# Designing a minibinder against DsbH

The target is the bacterial disulfide bond reductase DsbH.

Target sequence: MKKIVMMLFVVFGSLSMQAQNLNWHTDVKEAIAVSNKVKKPLLLFFTGSDWCGWCIRLQKEVLTTPEFAKWASENVVLVELDYPRRSNQSPEVKNQNNELQQAFGIQGFPTVYFASAESIGGRINFKGLGSTGYVAGGPAPWLQAANSILSHK

Starting binder sequence: QPSSDSSGVRRRRIIIIRSIDGDGGLDIVFEGLASRAEFRRAMRRLAREARRNRNRRYYIIYIEEDEDGNRRRYYYYFDNRRRRFVRIQ

All structures and binding effects described here are computed predictions rather than measurements.

## Step 1: R18L

With R18L, the design is expected to be a much weaker binder. Arg18, on the binder's first strand, hydrogen bonds to the backbone of target Ala103. A leucine side chain cannot donate that bond, and the variant has no reliably predicted binding position, so the arginine may help anchor the binder. The starting design remains the incumbent, the best so far.

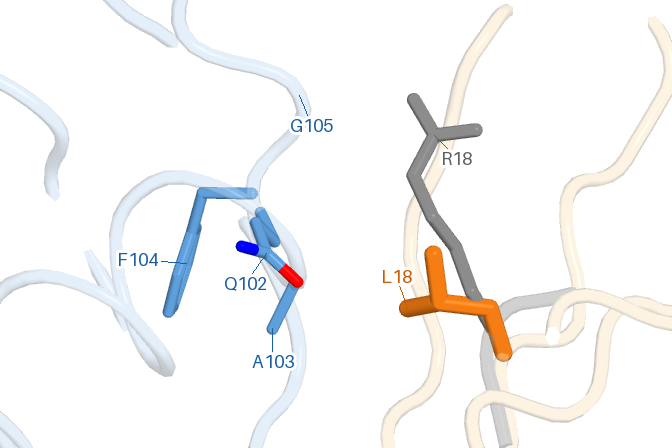
R18L laid onto the earlier pose near target Gln102, Ala103 and Phe104, with the old side chain gray, the new one orange and target residues blue. Only one of the repeated predictions is pictured each time, with dashes for its possible hydrogen bonds; the text counts only contacts that most of the models share.

## Step 2: I14R and I63H

Together, I14R and I63H are expected to make a far weaker binder, and both are dropped. In the incumbent, first-strand Ile14 grazes target Glu99, while third-strand Ile63 rests against it. Arginine and histidine look like reasonable partners for a glutamate, yet no dependable complex emerges. Losing two strand-favoring isoleucines may unsettle the binder's sheet, though neither replacement can be blamed individually.

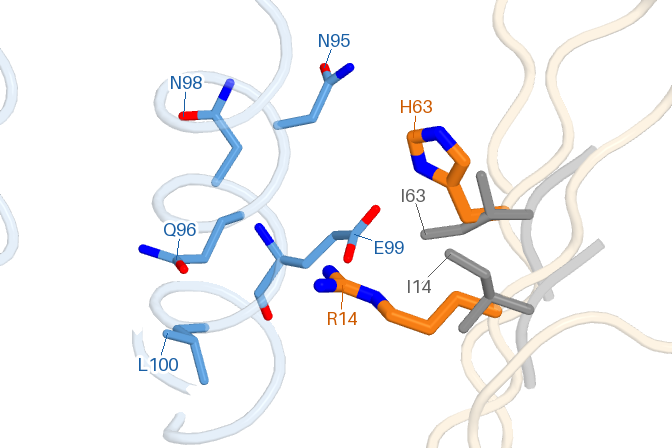
I14R and I63H superimposed on the earlier pose, beside target Asn95, Asn98 and Glu99.

## Step 3: R73T

The R73T variant is expected to be a stronger binder and becomes the incumbent. On the binder's fourth strand, Arg73 only brushes target Gln102, and Thr73 does the same, so the contacts do not explain the gain. Threonine's branched side chain suits beta strands, and a steadier sheet is one possible reason.

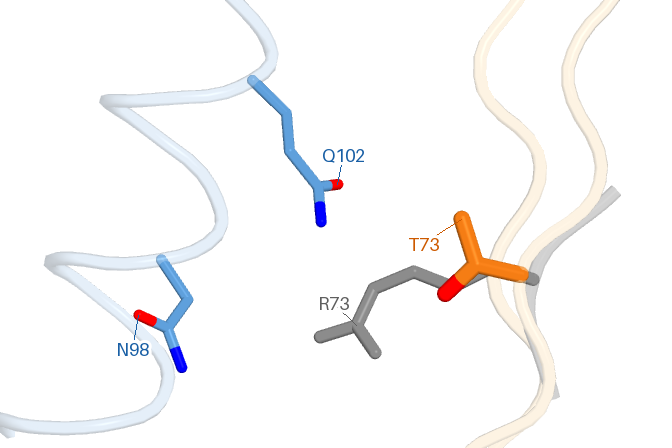
R73T beside target Asn98 and Gln102.

## Step 4: R12K and D27E

Combining R12K with D27E gives what is expected to be a much weaker binder, so neither is kept. In this incumbent, first-strand Arg12 has no lasting target contact, and second-strand Asp27 lightly touches target Phe126 and Lys127. Both replacements preserve charge, but the variant cannot be placed on the target with confidence. Such sparse contacts leave the large drop unexplained.

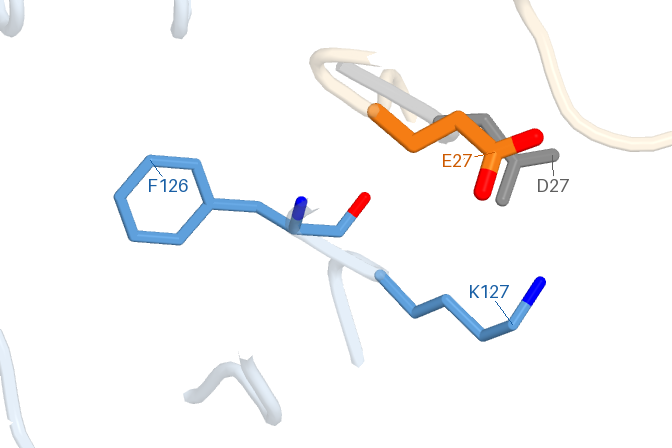
D27E overlaid on the earlier pose, next to target Phe126 and Lys127.

## Step 5: D27M and E65S

A far weaker binder is expected from D27M with E65S, and the incumbent stays. Where binder Asp27 skimmed target Phe126 and Lys127, Met27 lies against Phe104 and Phe126 and forms a backbone hydrogen bond with Phe126. On the binder's third strand, Ser65 loses the faint contact Glu65 had with target Asn95.

The methionine's contacts look attractive, but in the incumbent they belong to its neighbor Ile28. The second strand may have slipped into a less favorable alignment, although the two replacements' effects cannot be separated.

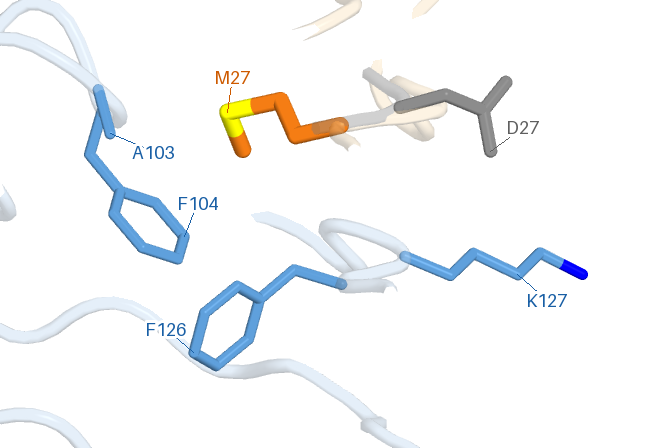
D27M with target Ala103, Phe104, Phe126 and Lys127.

## Step 6: I16F and I28L

The design carrying I16F and I28L is expected to be a much weaker binder and is set aside. Binder Ile16 sits against target Ala103. Binder Ile28 nestles among target Ala103, Phe104 and Phe126, and its backbone hydrogen bonds to that of Phe126. The variant has no trustworthy binding arrangement, even though both positions remain hydrophobic. Shape may matter here: phenylalanine is bulkier than isoleucine, and leucine branches farther from the backbone.

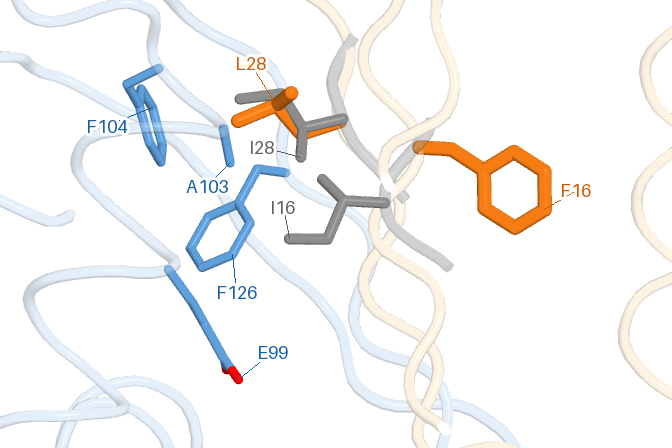
I16F and I28L near target Glu99, Ala103, Phe104 and Phe126.

## Step 7: I61T

On its own, I61T is expected to produce a far weaker binder, so isoleucine stays. From the binder's third strand, Ile61 leans on target Gln102, which the smaller, more polar Thr61 hardly reaches. Binder Arg18 gains packing against target Ala103, evidently without making up the difference. The likely lesson is that even a polar residue like glutamine offers carbon atoms worth covering with a hydrophobic side chain.

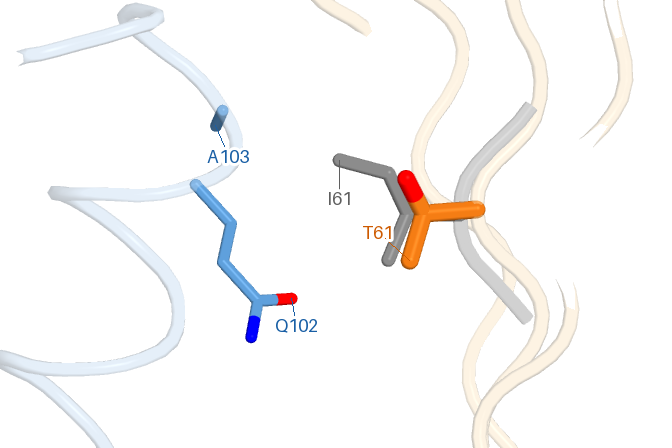
I61T alongside target Gln102 and Ala103.

## Step 8: L26F

After L26F, the design is expected to be a much weaker binder, and the replacement is discarded. Leu26, on the binder's second strand, contacts target Phe104 and Tyr113 and shares a backbone hydrogen bond with Gly128. Phe26 keeps all of this and also presses against Gly128, so no lost contact accounts for the result. The rigid ring may fit poorly in a space that suits leucine.

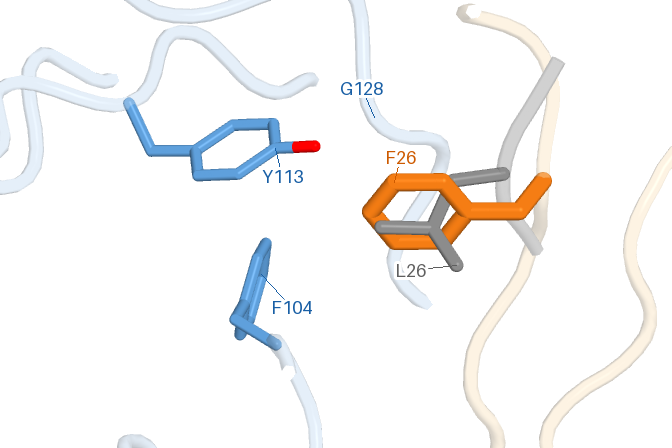
L26F among target Phe104, Tyr113 and Gly128.

## Step 9: V29A and F30K

Pairing V29A with F30K is expected to yield a far weaker binder, and the incumbent holds. Binder Val29 rests on target Arg123. Binder Phe30 covers target Glu99, Leu100, Ala103 and Phe126 while pairing its backbone with Ile124. The variant finds no convincing position on the target. Lysine could in principle pair with Glu99, but burying its charge in this largely hydrophobic patch is probably costly. Shortening Val29 may add to the loss.

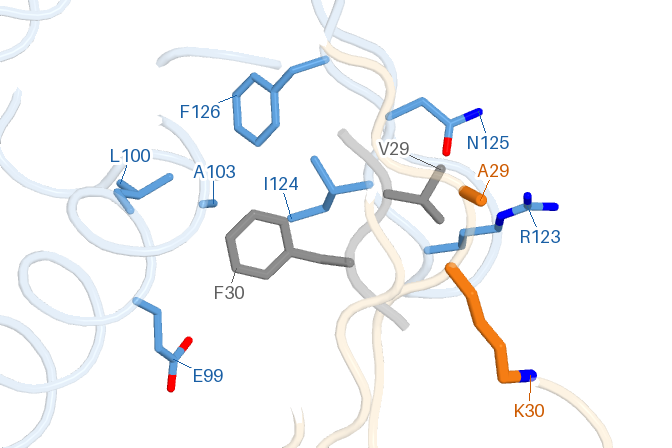
V29A and F30K laid onto the earlier pose, with target residues including Glu99, Leu100, Arg123 and Phe126.

## Step 10: F30M and G32P

With F30M and G32P, the design is expected to be a stronger binder, and both join R73T in the new incumbent. Binder Met30 retains the phenylalanine's contacts with target Glu99, Leu100, Ala103 and Phe126, along with the backbone bond to Ile124. Farther along the second strand, Pro32 meets target Gly122, whereas Gly32 had no stable partner. Binder Arg18 also gains packing against target Ala103.

Flexible methionine may settle comfortably into the hydrophobic patch, and proline may stiffen the end of the strand. Either or both could supply the benefit.

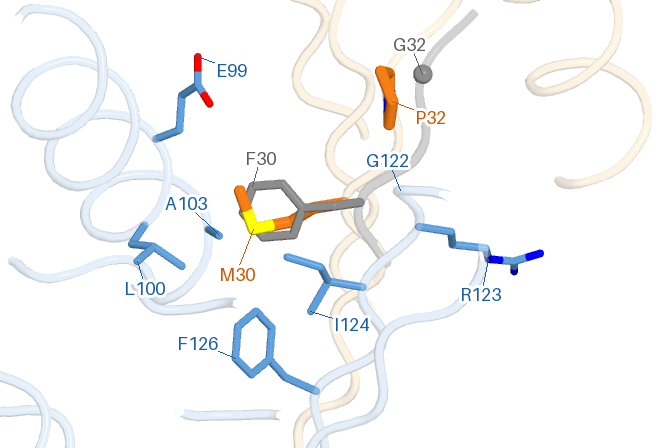
F30M and G32P with target residues including Leu100, Ala103, Gly122, Ile124 and Phe126.

## Step 11: R13L and R87Q

R13L with R87Q is expected to be about as strong a binder as the incumbent, which is retained. Binder position 87, on the fifth strand, has no consistent target contact before or after. Arg13 had none either, but Leu13 lies against target Glu99.

Its neighbors on the first strand trade roles. Arg11 takes over Arg12's salt bridge to target Glu99. Ile15 and Ile17 now contact target Ala103, which loses Ile16's packing and Arg18's hydrogen bond. This suggests a strand shifted by one residue, exchanging its contacts for a comparable set.

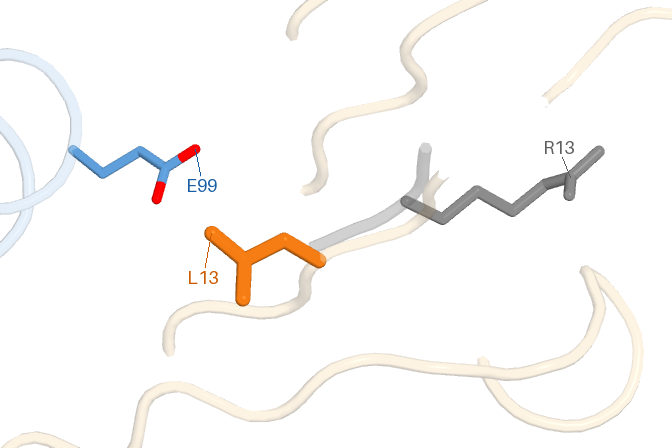
R13L next to target Glu99.

## Step 12: S6P and R13L

Neither a stronger nor a weaker binder is expected from S6P with R13L, and the pair is not carried forward. Binder position 6 lies in a loop and has no settled target contact as serine or proline. Leu13 again reaches target Glu99, Arg11 replaces Arg12 in the salt bridge, and Ile15 replaces Ile16 against target Ala103, while Arg18 loses its hydrogen bond. As the replacement shared with the previous step, R13L is the probable cause of this rearrangement.

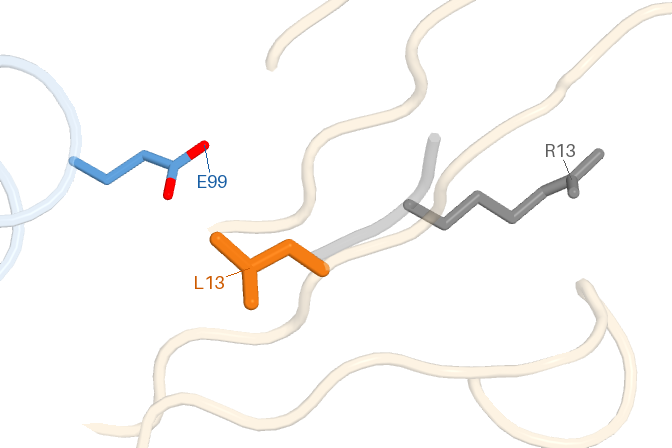
R13L and target Glu99 in close-up.

## Step 13: D27E and L46T

The variant with D27E and L46T is expected to be a similarly strong binder, leaving the incumbent in place. Binder Asp27 now forms a salt bridge with target Lys127, whereas Glu27 merely grazes Lys127 and Phe126. Position 46, in the binder's helix, makes no persistent target contact with either side chain. The bridge from binder Arg71 to target Glu99 also disappears, suggesting that neither charge pair is essential.

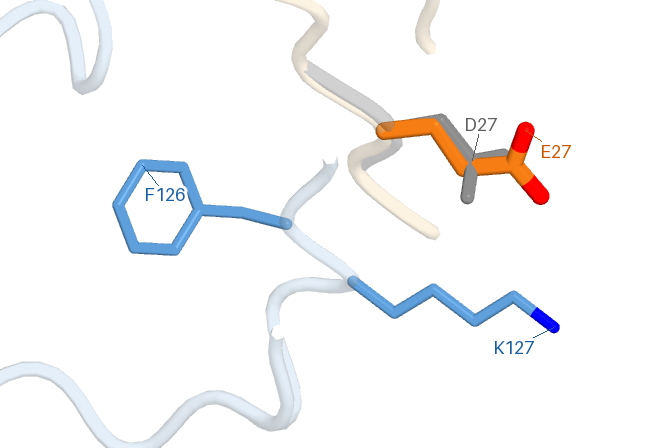
D27E beside target Phe126 and Lys127.

## Step 14: D27Q and R71H

Introducing D27Q and R71H leaves the expected binding strength about the same, and neither is adopted. Binder Gln27 gives up the salt bridge with target Lys127 and just brushes Phe126. On the binder's fourth strand, His71 lacks Arg71's bridge to target Glu99 and only skims Asn95. These bridges may contribute little because water competes well for charged groups.

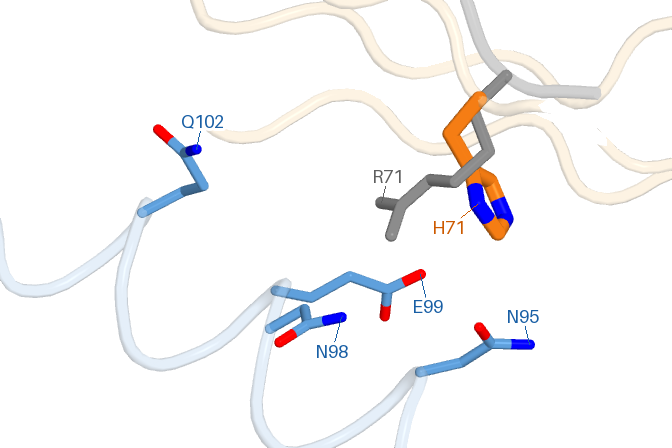
R71H near target Asn95, Asn98, Glu99 and Gln102.

## Step 15: D27E

By itself, D27E is expected to give a binder of much the same strength, so Asp27 stays. The longer glutamate again trades the salt bridge with target Lys127 for glancing contact with Phe126 and Lys127. This tolerance points toward R12K, or the combination, as the trouble in step 4, although that step began from a different incumbent.

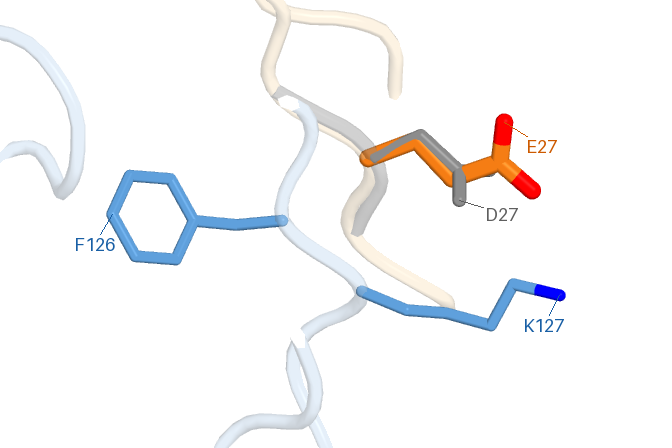
D27E with target Phe126 and Lys127.

## The final design

The overall best is the design from step 10, which carries R73T, F30M and G32P. It is expected to be a stronger binder than the starting design, and its interface is predicted with confidence.

Final binder sequence: QPSSDSSGVRRRRIIIIRSIDGDGGLDIVMEPLASRAEFRRAMRRLAREARRNRNRRYYIIYIEEDEDGNRRTYYYYFDNRRRRFVRIQ

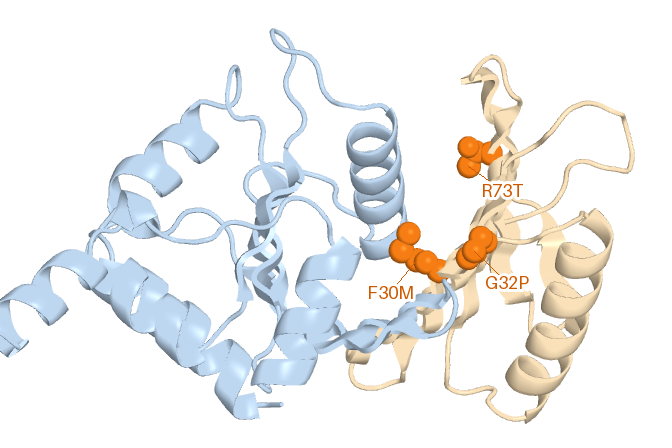
The whole final complex, with the target pale blue, the binder pale orange and the side chains that differ from the start as orange spheres.

## What DsbH wants from a binder

The predictions favor a binder whose second strand pairs with a target strand, with backbone hydrogen bonds from binder positions 26, 28 and 30 to target Gly128, Phe126 and Ile124. Their side chains cover a hydrophobic patch formed by target Leu100, Ala103, Phe104, Tyr113 and Phe126. The favored set is leucine at 26, isoleucine at 28 and methionine at 30 together with proline at 32, while Val29 rests on target Arg123.

Along the target helix, the models favor binder Arg18 for its hydrogen bond to the Ala103 backbone, Ile61 against Gln102 and threonine nearby at 73. The final design also has Ile16 against target Glu99 and Ala103, Arg12 bridging to Glu99, and Tyr75 hydrogen bonding to Gln102. The salt bridges from binder positions 27 and 71 appear dispensable.

The clearest replacements to avoid are R18L, L26F and I61T, each predicted to weaken binding sharply on its own. Evidence from paired replacements is less certain, but argues for caution with a charge at 30, extra bulk at 16, methionine at 27, lysine at 12, and the loss of branched side chains at 14, 28, 29 or 63.